The nanobody in this run covered a patch of the Deinococcus mRNA interferase where several strands meet their neighboring loops, mixing exposed hydrophobic side chains with small polar ones. Every structure and outcome here was computed, and none was measured.

Target: MRRGEVWDIRYPLVARENSEPYGHGPVVIISSDRFNESAIRTVLIAVLTSNLRLERAPGNVLLIADSGNGLASDSVLNVSQLLVVDKARLVSRRGAIDEVSLELLDRGLKLVLALI

Starting nanobody: QVQLVESGGGSVQAGGSLRLSCAASGRTFSINFVAWFRQAPGKERENVAVINWSSGDTYYAESVKGRFTISRDNAKNTVYLQMNSLKPEDTAVYYCAANGDEILLVVNEDMFAYWGQGTQVTVSS

Numbering is sequential along each chain, with no antibody scheme. CDR3 made most of the starting contacts, helped by CDR1. Each round's swaps were made on the best design so far, the reference.

## Round 1

D101W+E102W+I103N changed the middle of CDR3. D101 had formed a salt bridge with target R94, E102 had hydrogen-bonded to target T49 and S50, and I103 had nestled against target I9, V27 and V47. The variant was predicted to bind far worse, and no reliable pose emerged. Losing both acids and a hydrophobic contact at once was probably too much.

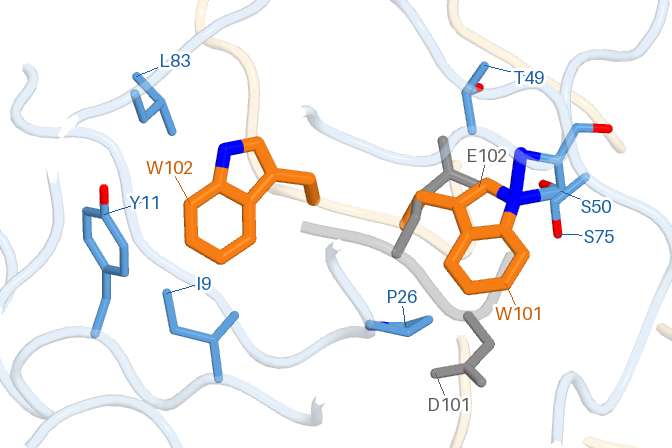
E102W and D101W near target P26, T49 and S50, with old side chains gray, new ones orange and target residues blue. Here and below, any dashes link polar atoms that lie close in one sampled model; the text counts only contacts that most of the models share.

## Round 2

D101E+I103P+V106I revisited the salt bridge and its hydrophobic neighbor, along with V106, which grazed target Q81. Against the reference, it likely won on binding, and all three swaps were carried forward. E101 kept the bridge and added a hydrogen bond to the target's A72 backbone. P103 lay against target I9, Y11, G25 and P26, and I106 met Q81 more fully. A longer acid and a stiffer loop may both have helped.

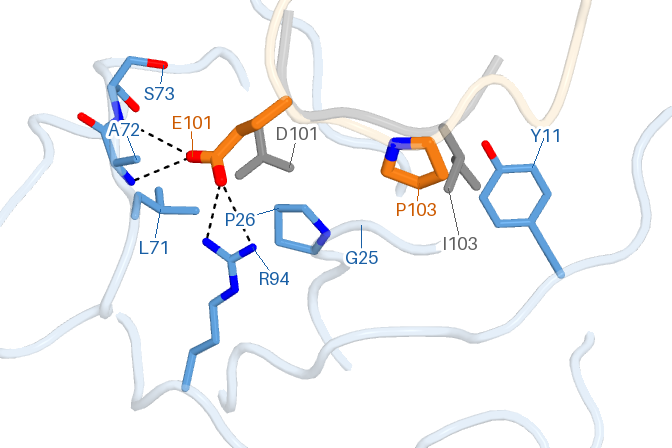
I103P and D101E beside target Y11, P26, A72 and R94.

## Round 3

Y59F+G100N+P103S altered the proline, CDR2's Y59, which rested on target V14, and G100, whose backbone bonded to target S50. According to the model, binding decreased. N100 still bonded to S50 and S103 reached the target's G25 backbone, but the pose shifted and the packing on target I9 and Y11 disappeared. The polar contacts apparently did not make up for it.

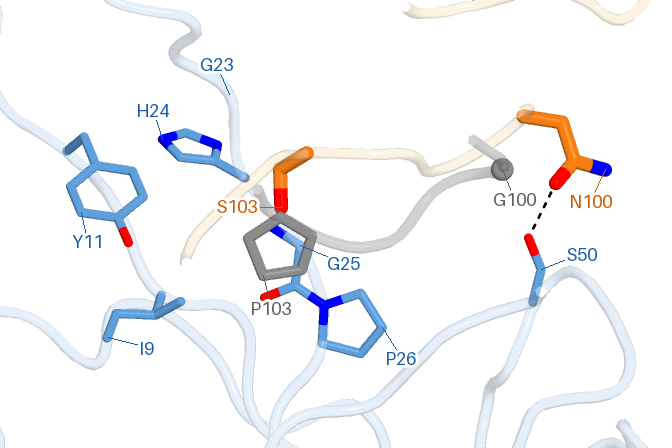
P103S and G100N with target I9, Y11, G25 and S50.

## Round 4

G56N+P103K+D110T combined the proline with CDR2's G56, which had no lasting contact, and D110, whose backbone bonded to target N51. Predicted binding fell steeply, with no trustworthy pose. Lysine may have suited the proline's nonpolar surroundings poorly, though it was not tested alone.

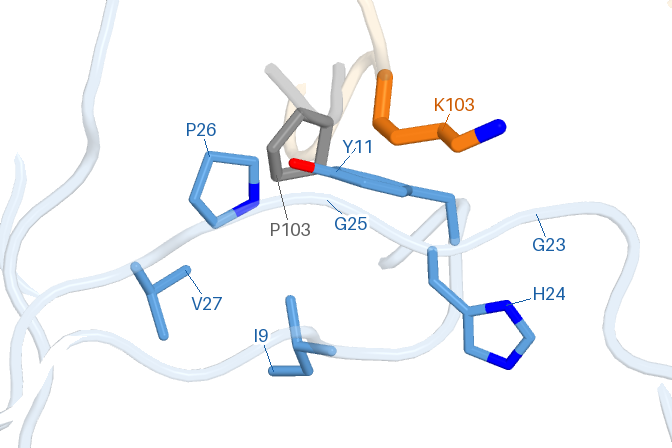
P103K among target I9, Y11, G25 and P26.

## Round 5

L105M replaced a CDR3 leucine lying against target Y11 and L83. It likely tied with the reference on binding and was not kept. Methionine held on to L83 and traded Y11 for target V47, seemingly an even exchange of hydrophobic contacts.

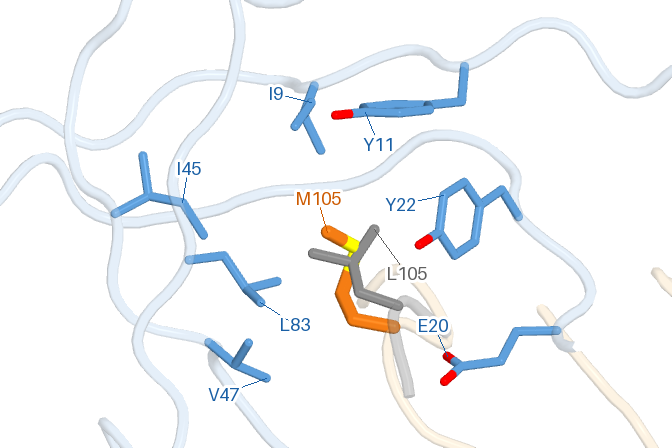
L105M near target Y11, V47 and L83.

## Round 6

E101Y replaced the glutamate that bridged to target R94 and bonded to the target's A72 backbone. In the model, binding decreased sharply and the pose became uncertain. Since this swap stood alone, position 101 evidently mattered in this pose, through the lost charge, the ring's bulk or both.

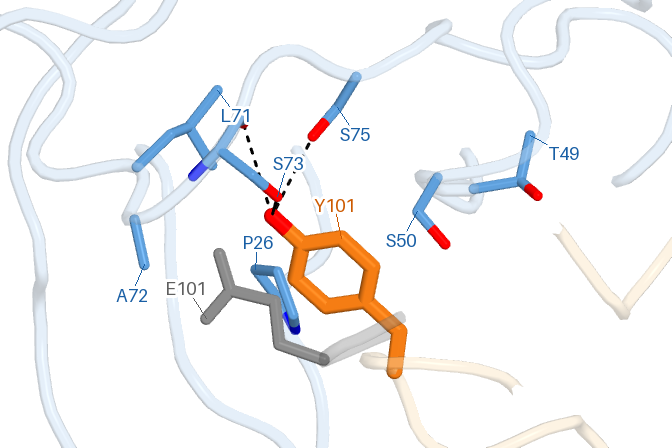
E101Y beside target P26, A72 and S73.

## Round 7

Y59L+E102K+L105S changed residues touching target V14, the target's L48–S50 stretch, and target Y11 and L83, respectively. The variant was expected to bind much worse and could not be placed reliably. Reversing a charge near target R94 and removing a hydrophobic side chain are both plausible causes.

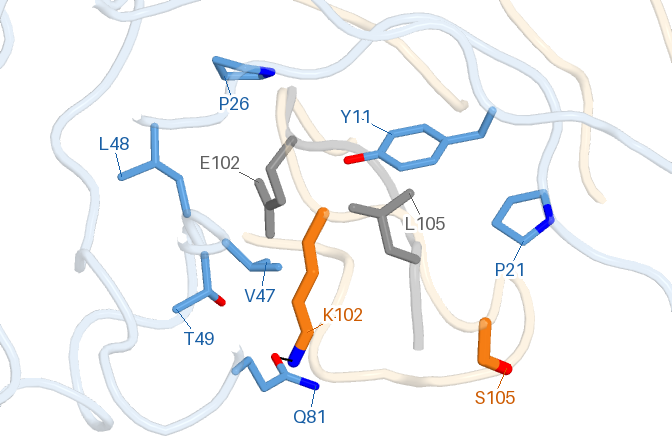
E102K and L105S with target Y11, V47, L48 and T49.

## Round 8

L104R changed a CDR3 leucine with no consistent target contact. It likely beat the reference on binding and was carried forward. The arginine lay along target T49 and S50 and hydrogen-bonded to target S73 and S75, while its backbone paired with target H24. The pose shifted: binder E102 took over the bond to the target's A72 backbone from E101, and binder V50 met target Y22. A long side chain with a hydrogen-donating tip seems well matched to this serine-lined site.

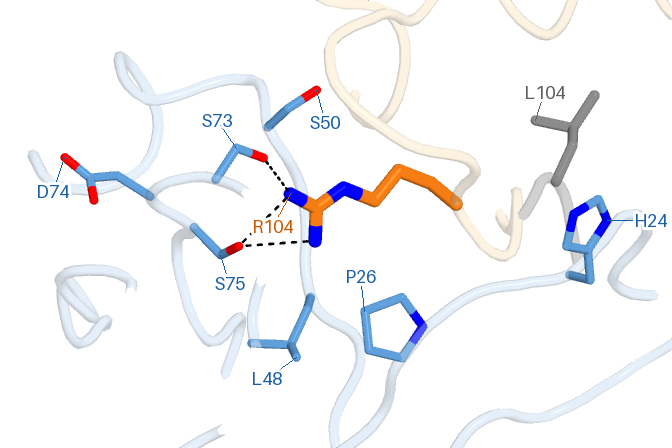
L104R with target H24, S50, S73 and S75, the old binder laid onto the new pose.

## Round 9

I106T+D110S+F112L came next in CDR3. I106 now packed and paired backbones with target Y22, D110's backbone still bonded to target N51, and F112 only brushed those two. The model showed a large decrease in binding and no dependable pose. Threonine may have covered Y22 poorly, or the other swaps may have unsettled the loop.

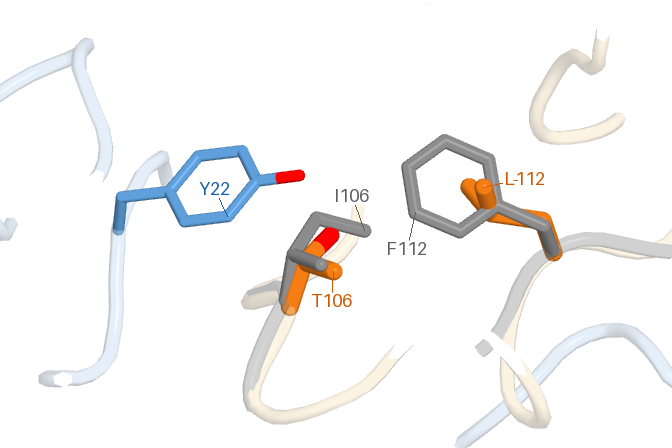
I106T and F112L around target Y22.

## Round 10

D57M+Y59Q+P103K involved D57, which skimmed target L13, Y59, now against target L13 and bonded to target R16, and P103, now on target H24. Predicted binding was far worse, again without a credible pose. P103K had now appeared in two such variants, which casts suspicion on it without isolating it.

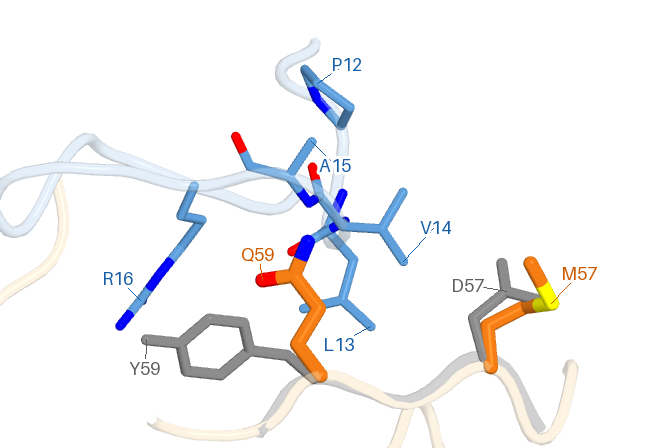
Y59Q and D57M near target L13, V14 and R16, the variant laid onto the reference pose.

## Round 11

Y59D+E101N changed the same tyrosine and E101, which by now only grazed target S50 and S73. Against the reference, it likely lost on binding. D59 touched only target V14, forming no salt bridge with R16, and N101 made no stable contact. Reduced coverage of the target's L13 loop may have contributed.

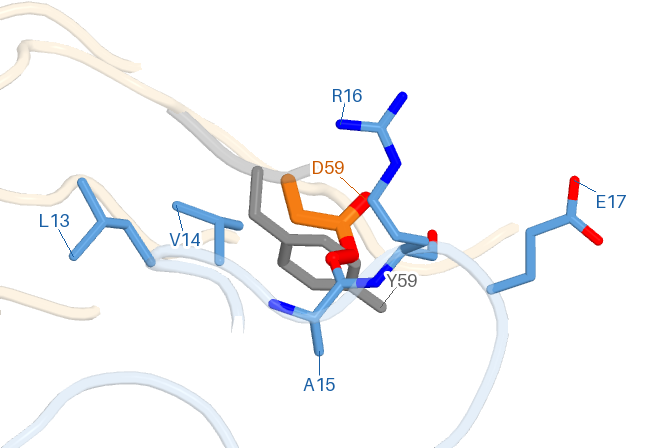
Y59D beside target L13, V14 and R16.

## Round 12

Y59T alone replaced the ring that contacted target L13 and R16. According to the model, binding was essentially unaffected, and the reference stood. Threonine packed against target V14 and A15 and bonded to the A15 backbone, suggesting that a smaller residue could compensate with contacts of its own.

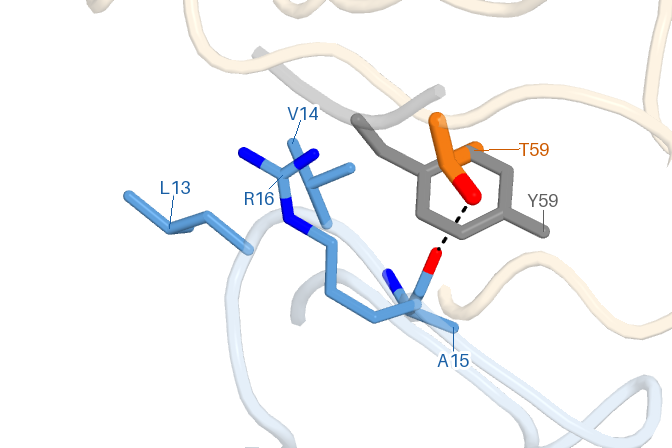
Y59T against target V14 and A15, near L13 and R16.

## Round 13

R27K+Y59I paired a CDR1 arginine that made no persistent contact with that same tyrosine on target L13 and R16. The variant was predicted to bind better, and both swaps were kept. K27 stayed off the target, while I59 gathered target L13, V14, A15 and Y22 around it. That hydrophobic fit is the likelier explanation, although the two were not separated.

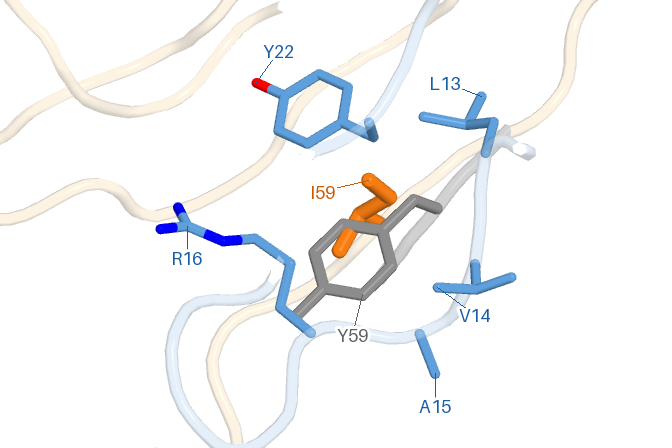
Y59I among target L13, V14, A15 and Y22.

## Round 14

P103A+L105F changed the proline on target H24 and the leucine now tucked among target I9, Y11, P21 and Y22. It likely lost heavily on binding, and no convincing pose remained. The ring may have crowded that pocket, or alanine may have loosened the loop.

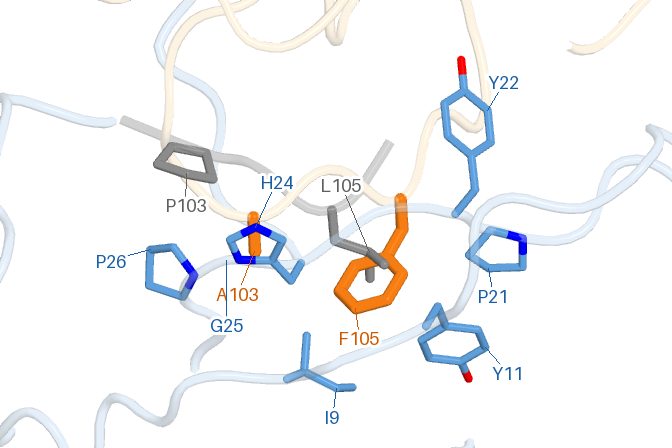
L105F and P103A with target I9, Y11, Y22 and H24, the variant laid onto the reference pose.

## Round 15

F33L+I59V+G100D altered CDR1's F33, which covered target L13, Y22 and G23, I59 on the same cluster, and G100, which just reached target S50. Modelled binding decreased. L33 lost its hold, and V59 kept only L13 and V14. D100 bonded to target S73 while binder R104 lost that bond, and binder E62 came close to the like-charged target E17. Thinner packing around Y22 probably contributed.

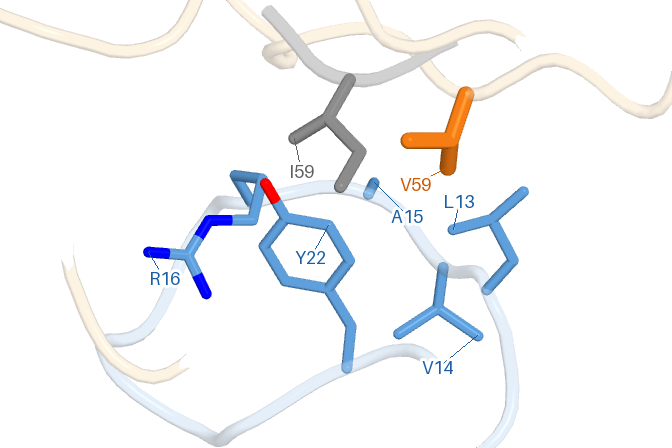
I59V near target L13, V14 and Y22.

## Round 16

F33Y+G100A returned to the phenylalanine on target L13, Y22 and G23 and the glycine skirting target S50. The variant was predicted to bind better and became the reference. Y33 contacted only Y22, A100 still hardly touched the target, and binder E102 gained a bond to the target's S73 backbone. These contacts do not clearly explain the gain.

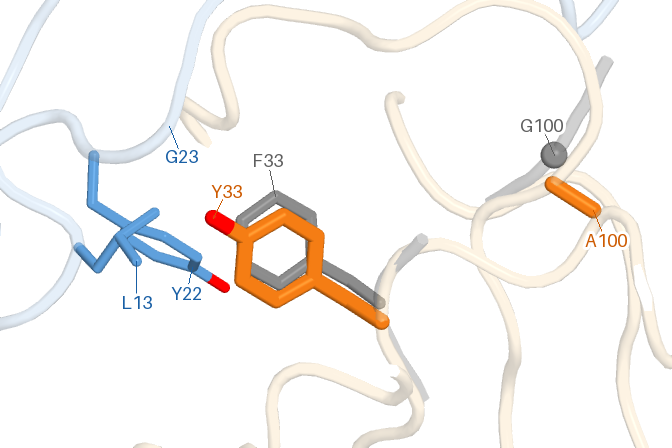
F33Y and G100A with target L13, Y22 and G23.

## What the predictions favor

The best design carried R27K+F33Y+Y59I+G100A+D101E+I103P+L104R+V106I. It had a confidently modelled interface and was predicted to bind far better than the start.

Final nanobody: QVQLVESGGGSVQAGGSLRLSCAASGKTFSINYVAWFRQAPGKERENVAVINWSSGDTIYAESVKGRFTISRDNAKNTVYLQMNSLKPEDTAVYYCAANAEEPRLIVNEDMFAYWGQGTQVTVSS

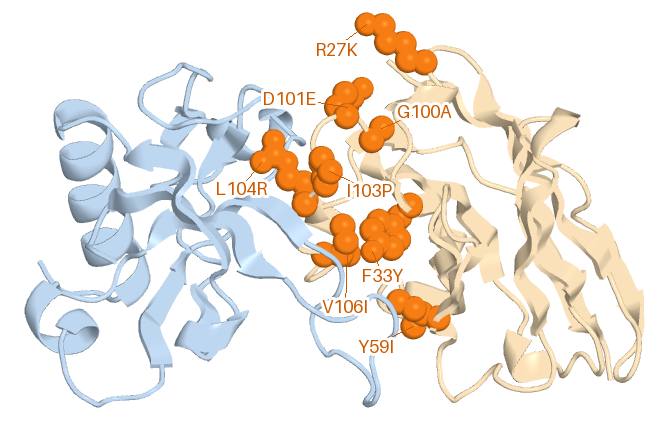
The final complex, with the target pale blue, the binder pale orange and the side chains that differ from the start as orange spheres.

The predictions favor a CDR3 whose backbone at 104–106 pairs with target H24 and Y22. Its polar side calls for arginine at 104, bonding to target serines, and an acid within reach of target R94, finally supplied by E102. Its nonpolar side calls for proline at 103, leucine at 105 against target I9, Y11 and P21, and binder V107 and M111 over target V47. The backbones of binder D110 and A113 add bonds along the target's T49–R53 stretch.

Target Y22 is best surrounded by an aromatic residue at binder position 33, valine at 50 and isoleucines at 59 and 106. The predictions argue against tyrosine at 101, at least in the earlier pose. On weaker evidence from combined swaps, they also discourage replacing P103, giving up the acids at 101 and 102, putting serine or phenylalanine at 105, or trimming the side chains around target Y22.